# Nanobody edits at the strand and loop surface of a cupin domain

Target, a cupin domain from Actinomycetes: MGRRISGGNSLEIWRLRLPPNTSVEGVPHAPGTNEHLLVAAGRLTAGPTNDPRELAAGDLLAFAGDAPHTYRTTKTAADVTVVIASPVQT

Starting nanobody (VHH): QVQLVETGGGLVQAGGSLRLSCAASGNIDIIYQAGWYRQAPGKQRELVAAINRYDNTKYADSVQGRFTISRDNAKNAVYLQMNSLTPEDTAVYFCNALFPDADRPGWLDAYWGQGTQVTVSS

Predicted starting complex, target first:
Amino acid sequence: MGRRISGGNSLEIWRLRLPPNTSVEGVPHAPGTNEHLLVAAGRLTAGPTNDPRELAAGDLLAFAGDAPHTYRTTKTAADVTVVIASPVQT
Amino acid sequence: QVQLVETGGGLVQAGGSLRLSCAASGNIDIIYQAGWYRQAPGKQRELVAAINRYDNTKYADSVQGRFTISRDNAKNAVYLQMNSLTPEDTAVYFCNALFPDADRPGWLDAYWGQGTQVTVSS
């Protein structure tokens, strides 16, 4: 985990662990935010609430993080690196 | 090591109000995101309201304008003010929070409360 400011953006990097059979709705981040999910282990369905995608270990998904989004697991837990890139107000 | 404790549930007449509270135990530095979910008998658990570390919020369409989520980081607490309650709001309400792991920096875990019953009578 860490927060850095680079080129007019702040970056947050998190390692999210989700148990099996879990559904969490993501609240939109700051305007202009992009979110990247890199699946480290397991499987999950994630992304924009209206168009989530099935992901497995090694997959990368990028989506607009300033809109509603979701993270869901079924049979397996998931371990996901989450990168949140937000514009910094100058 | 983190526990979420819900309070404020109970029985209320239609049109009434309740305020739910969710307090975190232990040593928590920040709340990344917290929210309330509910589950009525025979239905799937659904989001009611959530708030993130920027104070951005998300509400289910069915509660928009009637419910308000807020947080108090000093008390590690999240609140749900529920106004204009109807029998359709009857459910078990669960607090959820995403917290940074104090012992493993950069890790984010999901925590759930035990649930509190809200019953709205006509």

The site combined a target strand running from Glu12 to Leu18, a second stretch from Thr22 to Gly26, and the loop from Val27 to Pro31, with Pro19, Pro68 and Ile84 nearby. The binder's CDR3 lay along the first strand, hydrogen bonding to the backbone of target Arg15 and Arg17. CDR1 reached target Trp14 and Val27, CDR2 met Glu12 and the loop, and framework residues contacted Glu25. Residues are numbered sequentially along each chain, not by an antibody scheme.

All structures were computed models, and the binding outcomes were predicted from them rather than measured. Each round was compared with the baseline, the best design up to that point.

## CDR3 along the target strand

Round 1 changed binder Trp107 to Val. The tryptophan had packed against target Arg15, Arg17 and Asp79. The edit gave a predicted gain and entered the baseline. Valine kept only the Arg17 contact, and binder Asp101 lost its salt bridge to that residue, so the contacts did not explain the improvement. Valine's preference for an extended backbone may have helped.

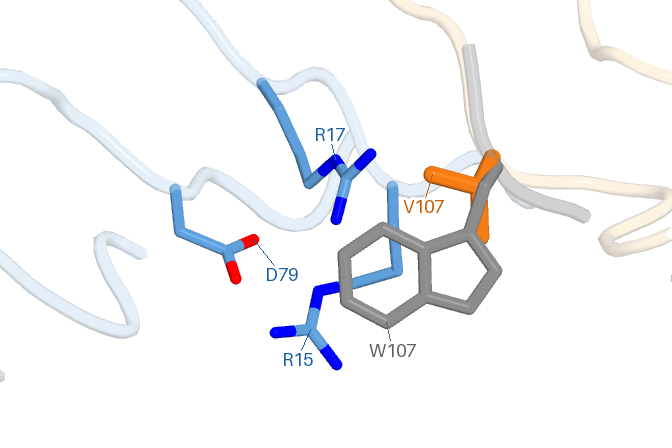
Binder Trp107 to Val beside target Arg15, Arg17 and Asp79, with the old side chain gray, the new one orange and target residues blue. Throughout, dashed lines are the polar contacts of just the one model drawn; only those that persist from model to model count as bonds in the text.

Round 2 changed binder Pro105, which only grazed target Met1, to Gly. A predicted loss followed. Glycine made no lasting contact with the target. Because the proline had touched so little, its value probably lay in restraining CDR3, which glycine would leave more flexible.

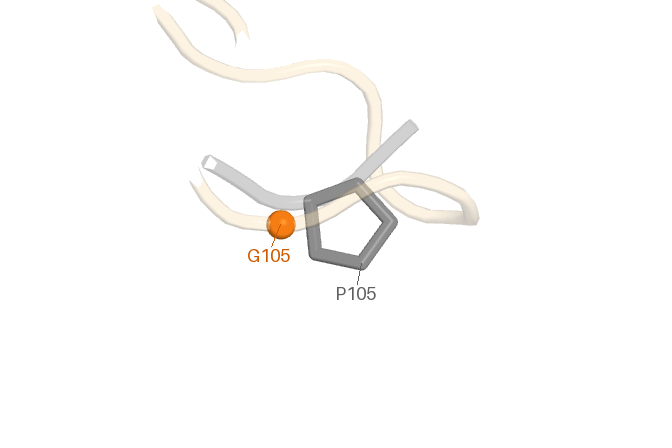
Binder Pro105 to Gly, with no target residue near enough to be drawn.

In round 3, binder Leu108 to Val altered a residue that packed on target Trp14 and Leu16 and formed backbone hydrogen bonds with Arg15 and Arg17. The result was a predicted loss. Valine retained all of these partners, but its shorter side chain may have filled the hydrophobic space less completely.

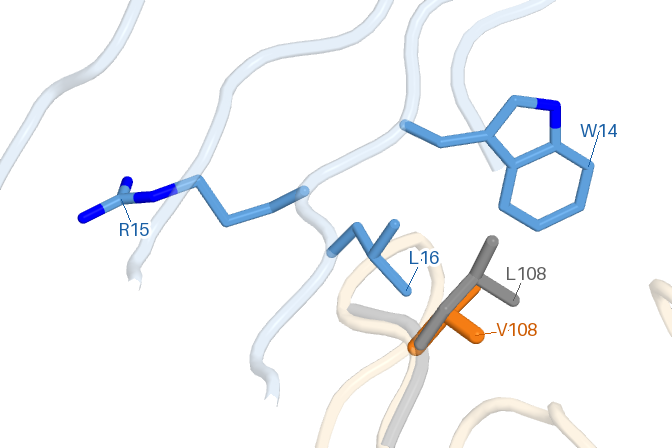
Binder Leu108 to Val beside target Trp14, Arg15 and Leu16.

Round 4 changed binder Val107, then resting against target Arg17, to Pro. This brought a predicted loss. Proline packed on both Arg15 and Arg17, but binder Gly106 lost its backbone hydrogen bond to target Arg15. The rigid ring likely distorted the pairing of the two chains, a cost not offset by binder Arg104 moving away from the like charge of target Arg17.

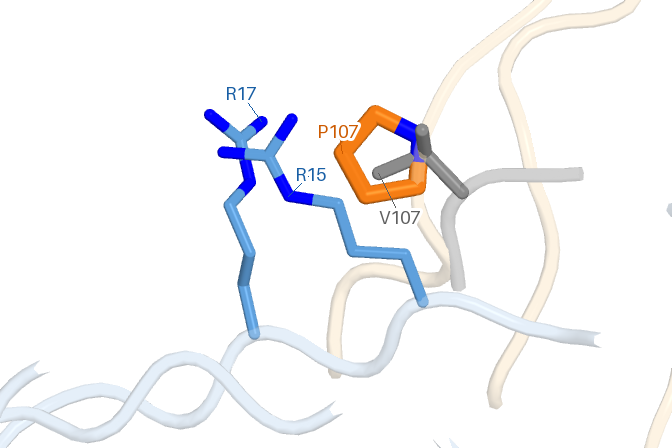
Binder Val107 to Pro beside target Arg15 and Arg17.

Round 5 changed binder Leu108 to Ala, shortening the side chain that lay on target Trp14 and Leu16. The models predicted a loss. Alanine kept the backbone bonds and the Trp14 contact but no longer reached Leu16. Binder Tyr32, Leu98 and Asp109 gained packing on target Leu16, Val24 and Arg17, respectively, which apparently could not replace the leucine's bulk.

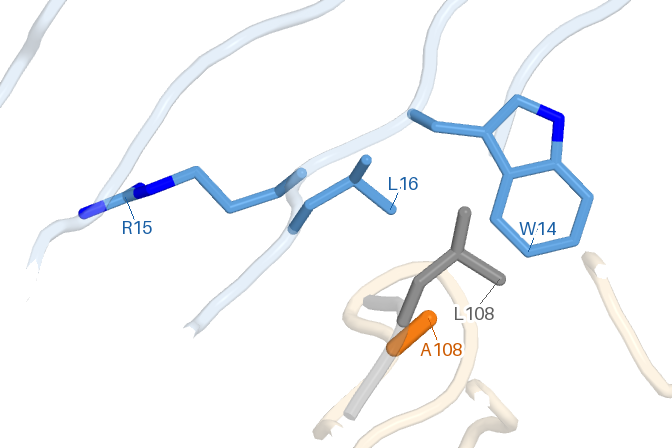
Binder Leu108 to Ala beside target Trp14, Arg15 and Leu16.

## CDR1 and CDR2 around Glu12, Trp14 and the target loop

Round 6 combined binder Tyr54 to Phe with Asn56 to Arg. Tyr54 had hydrogen bonded to target Glu12, and Asn56 to the backbone of target Pro28. Together the edits produced a predicted gain, and both were carried forward. Phe54 only brushed Glu12, while Arg56 packed on target His29 and Ala30. Binder Lys58 gained packing on target Pro28, and binder Asn52 lost its hydrogen bond there. Broader packing on the loop may have outweighed the lost polar contacts, although neither edit could be credited alone.

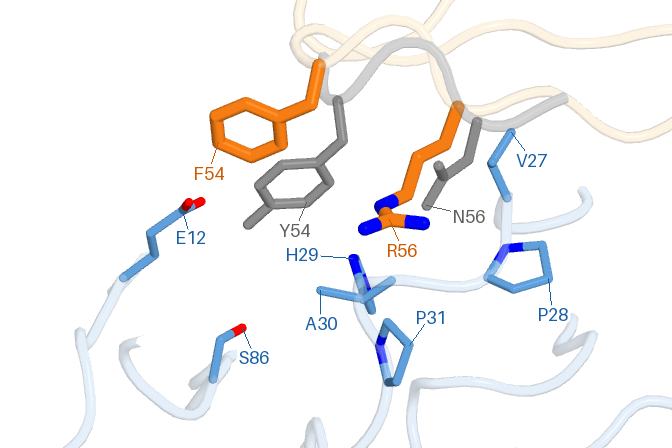
Binder Tyr54 to Phe and Asn56 to Arg beside target Glu12 and the Val27 to Pro31 loop.

Round 7 changed binder Ile30, in marginal contact with target Trp14, to Ser. Predicted binding was essentially unchanged, and the baseline kept isoleucine. Serine had no consistent target partner, suggesting that this position contributed little to the interface.

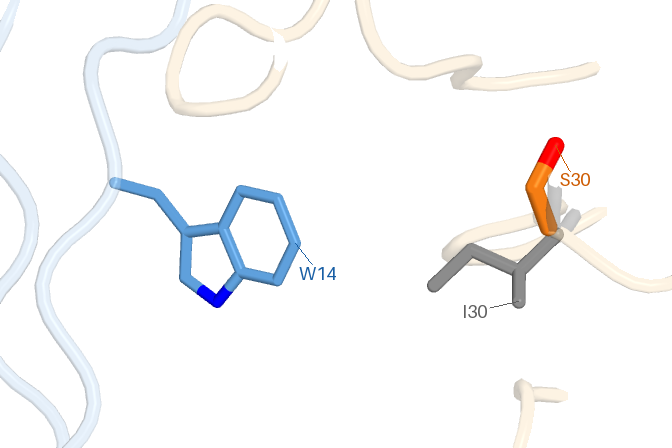
Binder Ile30 to Ser beside target Trp14.

Round 8 changed binder Tyr32, which packed on target Trp14, to Met. The predicted loss was large. Methionine still touched Trp14, so the identity of the partner did not account for the drop. A flat, rigid aromatic ring probably fitted against the tryptophan better than a flexible chain could.

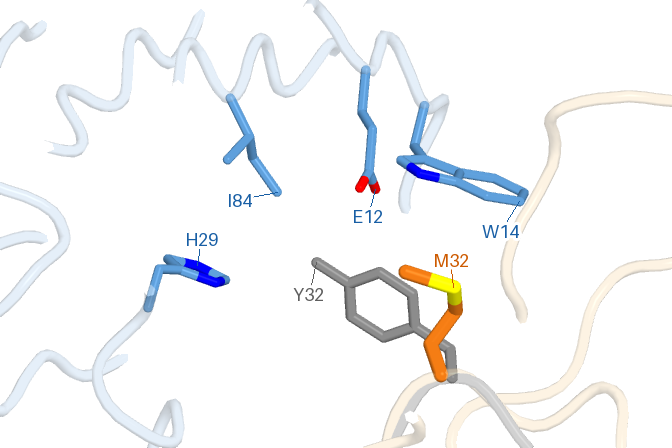
Binder Tyr32 to Met beside target Glu12, Trp14, His29 and Ile84.

Round 9 paired binder Arg53 to Ser with Phe54 to Tyr. Arg53 had formed a salt bridge with target Glu12, which Phe54 scarcely reached. The pair gave a predicted loss. Serine had no stable target contact, whereas Tyr54 hydrogen bonded to target Glu12 and Arg3 and packed on the latter. Binder Ala110 also gained a backbone bond to target Arg17. Removal of the salt bridge was a plausible cause, though the edits were not separated.

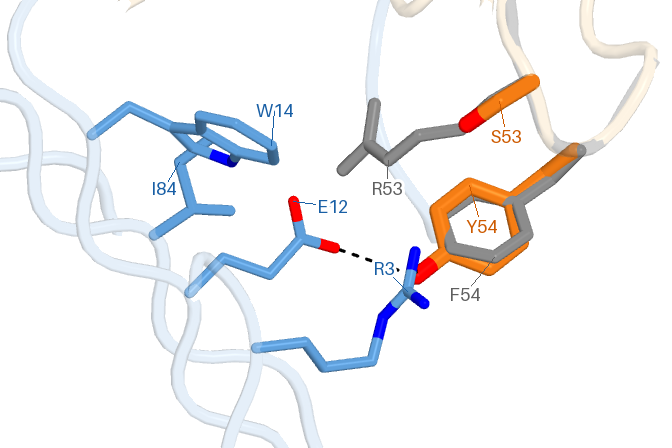
Binder Arg53 to Ser and Phe54 to Tyr beside target Arg3, Glu12, Trp14 and Ile84.

Round 10 made a single edit at that salt bridge to target Glu12, binder Arg53 to Pro. It caused a large predicted loss. Proline made no sustained target contact, and new hydrogen bonds from binder Tyr32 to target Glu12 and from binder Ala110 to the target Arg17 backbone did not compensate. Besides removing the charge, proline may have strained CDR2.

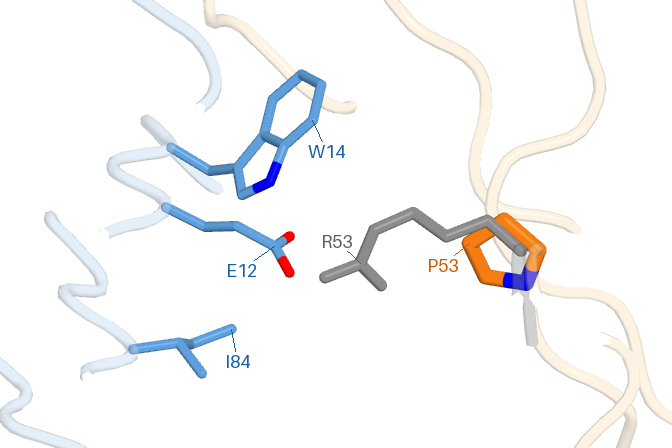
Binder Arg53 to Pro beside target Glu12, Trp14 and Ile84.

## The hydrophobic surface from Trp14 to Val24

Round 11 changed binder Leu108, the packing partner of target Trp14 and Leu16, to Asp. A large predicted loss resulted. Aspartate kept its backbone bonds but packed on neither residue, and the bond from binder Gly106 to target Arg15 disappeared. Binder Tyr32, Gln33 and Arg53 picked up contacts with target Leu16, Gly26 and Trp14, respectively. Placing a carboxylate against a nonpolar surface probably cost far more than these returned.

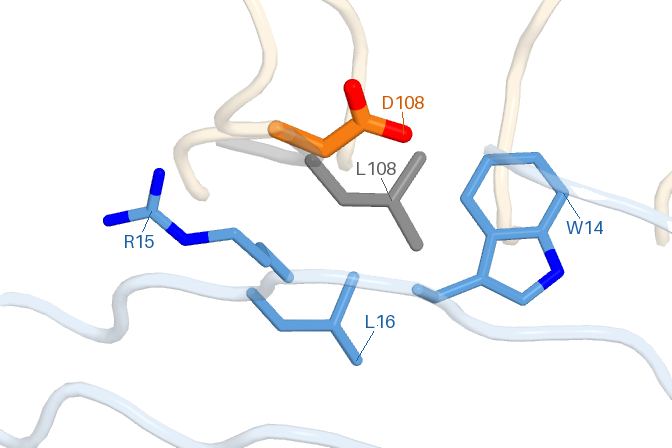
Binder Leu108 to Asp beside target Trp14, Arg15 and Leu16.

Round 12 combined binder Ala50 to Val with Leu108 to Pro. Ala50 had lightly touched target Val27, while Leu108 supplied both packing and backbone bonds along the target strand. The outcome was a large predicted loss. The variant could not be placed reliably on the target, so its contacts were unknown. Proline lacks the amide hydrogen used in strand pairing and was the likelier cause, but a contribution from Val50 could not be excluded.

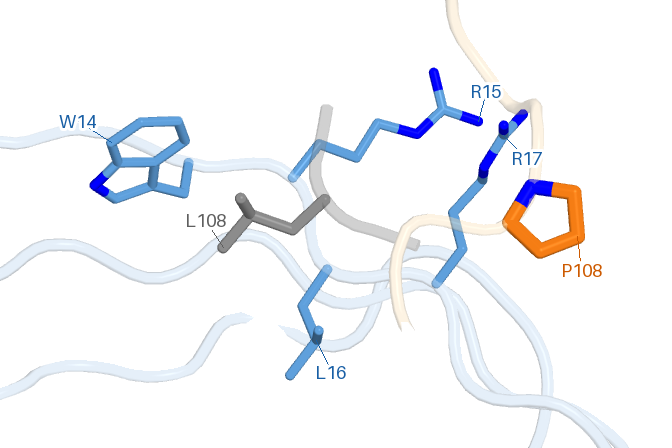
Binder Leu108 to Pro, overlaid on the earlier design's pose, beside target Trp14, Arg15, Leu16 and Arg17.

Round 13 changed binder Asn96, at the edge of contact with target Val24, to Thr. This registered as a predicted loss. Threonine did not engage the target steadily. So faint a contact offered little explanation, and the asparagine may instead have supported the base of CDR3.

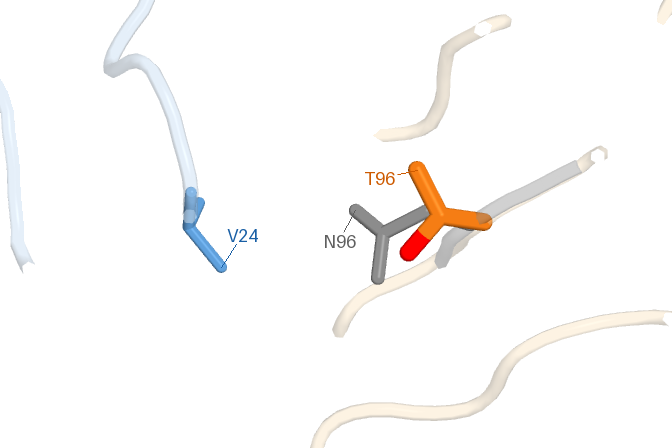
Binder Asn96 to Thr beside target Val24.

Round 14 joined binder Arg53 to Ser with Leu98 to Phe. The original residues had paired with target Glu12 and packed on target Leu16, respectively. The combination led to a predicted loss. Phe98 spread across target Leu16, Leu18 and Val24, while Ser53 merely grazed Trp14. Binder Tyr32 gained contacts with target Leu16 and Tyr71, and binder Gln33 with target Gly26, but binder Gly106 lost its backbone bond to target Arg15. The missing salt bridge again fitted the result, leaving the effect of phenylalanine itself unresolved.

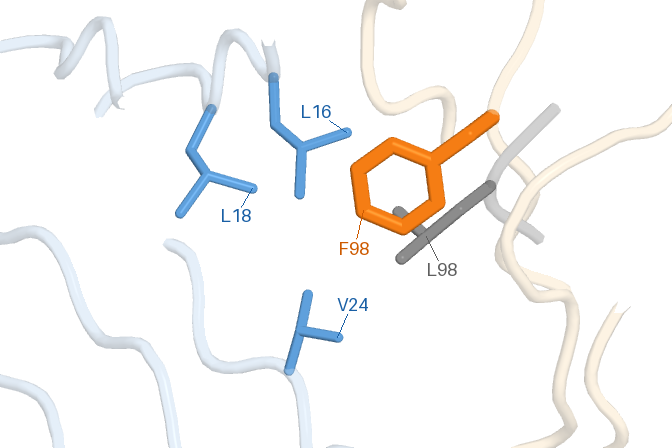
Binder Leu98 to Phe beside target Leu16, Leu18 and Val24.

Round 15 combined binder Phe54 to Asn with Leu98 to Met. Phe54 had been in weak contact with target Glu12, and Leu98 had rested on target Leu16. There was no clear predicted gain or loss, and neither edit was kept. Asn54 had no regular target partner, and Met98 packed on target Val24 instead of Leu16. Both positions appeared tolerant, unless opposing effects had cancelled.

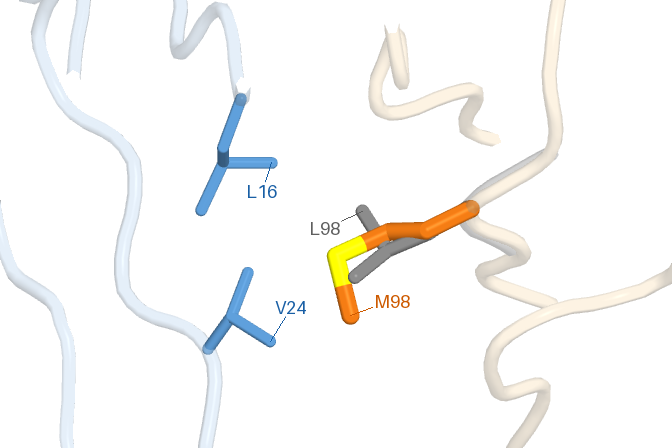
Binder Leu98 to Met beside target Leu16 and Val24.

## Contacts around Arg17 and the target loops

Round 16 changed binder Val107, which in this baseline lay against target Arg15 and Arg17, to Tyr. Predicted binding stayed level, so valine remained. Tyrosine packed on the same arginines. Its acceptance suggested that the earlier gain on replacing tryptophan was not simply a preference for a small side chain.

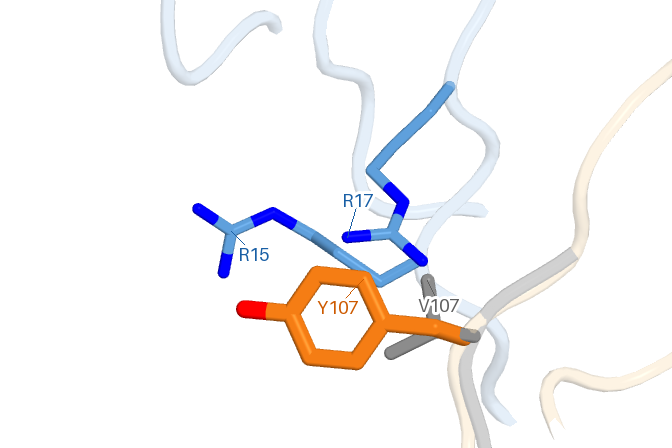
Binder Val107 to Tyr beside target Arg15 and Arg17.

Round 17 changed binder Arg56, which packed on target His29 and Ala30, to Ile. The edit incurred a predicted loss. Isoleucine contacted target Val27 instead, and binder Lys58 lost its packing on target Pro28. Arginine's reach along the loop thus seemed useful, consistent with a role in the round 6 gain.

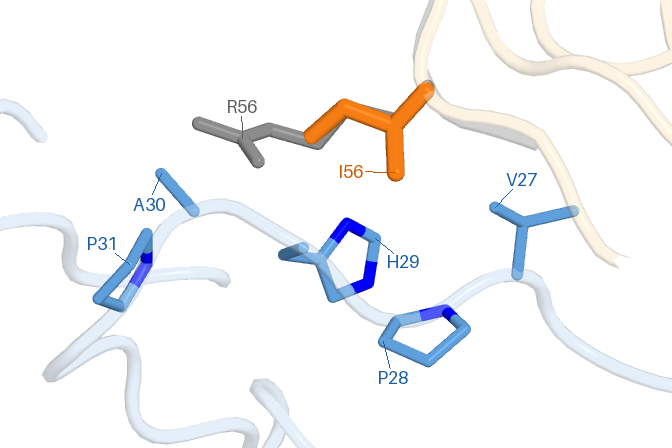
Binder Arg56 to Ile beside target Val27, Pro28, His29, Ala30 and Pro31.

Round 18 changed binder Asp109, a salt-bridge partner of target Arg17, to Tyr. The prediction showed no appreciable change, and aspartate was retained. Tyrosine both hydrogen bonded to Arg17 and packed against it, while binder Lys58 and Leu98 gained packing on target Pro68 and Val24, respectively. These contacts may have roughly balanced the lost charge pair.

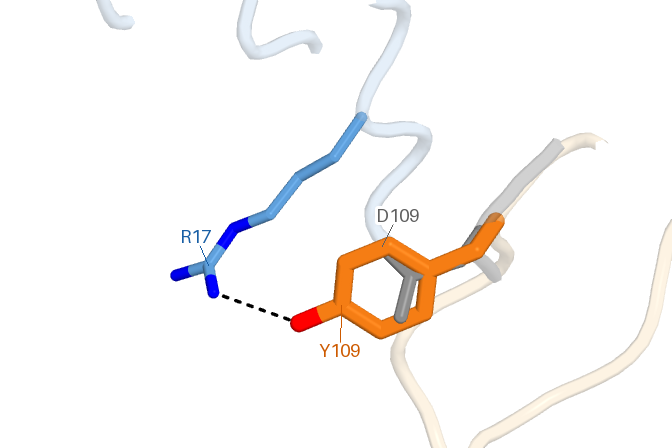
Binder Asp109 to Tyr beside target Arg17.

Round 19 changed binder Ala110 to Val. The alanine had only skimmed target Arg17, Leu18 and Pro19. A predicted gain made this variant the new baseline. Valine packed on target Pro19 and Val24, and binder Leu98 also gained contact with Val24. The added methyl groups probably filled nonpolar space that alanine had left open.

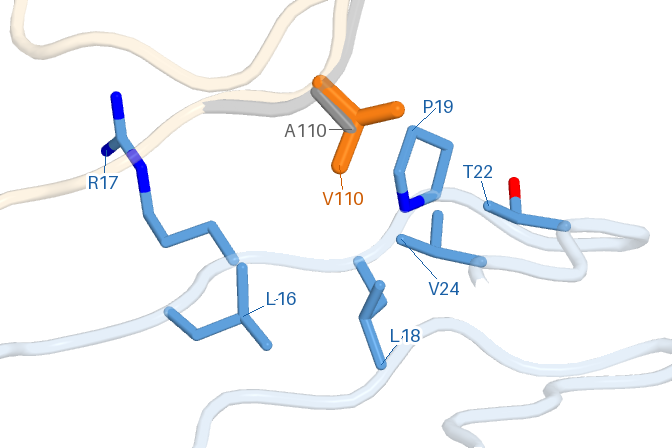
Binder Ala110 to Val beside target Leu16, Arg17, Leu18, Pro19, Thr22 and Val24.

## The resulting interface

The best design carried Tyr54 to Phe, Asn56 to Arg, Trp107 to Val and Ala110 to Val. It showed a large predicted gain over the starting nanobody, and its interface was modelled with confidence.

Final sequence: QVQLVETGGGLVQAGGSLRLSCAASGNIDIIYQAGWYRQAPGKQRELVAAINRFDRTKYADSVQGRFTISRDNAKNAVYLQMNSLTPEDTAVYFCNALFPDADRPGVLDVYWGQGTQVTVSS

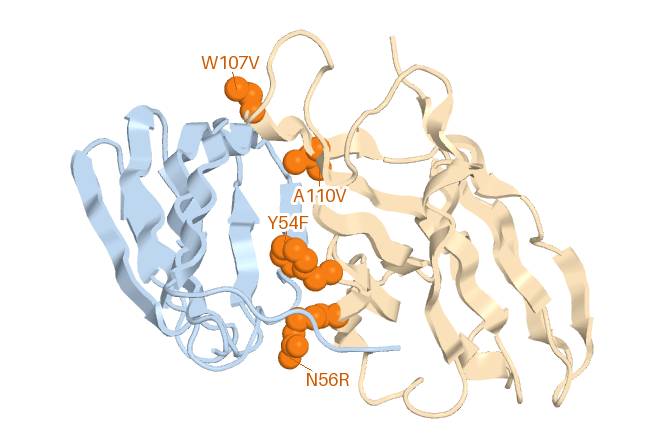
The whole final complex, with the target pale blue, the binder pale orange and side chains that differ from the start shown as orange spheres.

The predictions favored a binder that paired its CDR3 backbone with target Arg15 and Arg17 and covered the adjacent hydrophobic surface. Target Trp14 and Leu16 were best served by leucine at binder position 108, with aromatic Tyr32 also against Trp14. Valine at binder position 110 extended this packing to target Pro19 and Val24. In CDR2, the models favored Arg53 opposite target Glu12 and the long Arg56 side chain along target His29 and Ala30. Binder Gln33 and Tyr37 hydrogen bonded to the target backbone around Glu25 in both the starting and final designs, but were never edited.

Binder positions 30, 107 and 109 accepted some variation, as did 54 and 98 when changed together. The predictions argued against shortening or charging Leu108, replacing Tyr32 with a flexible chain, removing Arg53, or placing proline in the paired stretch of CDR3. They also favored keeping Pro105 and Asn96, which made little contact with the target but may have held the loop in shape.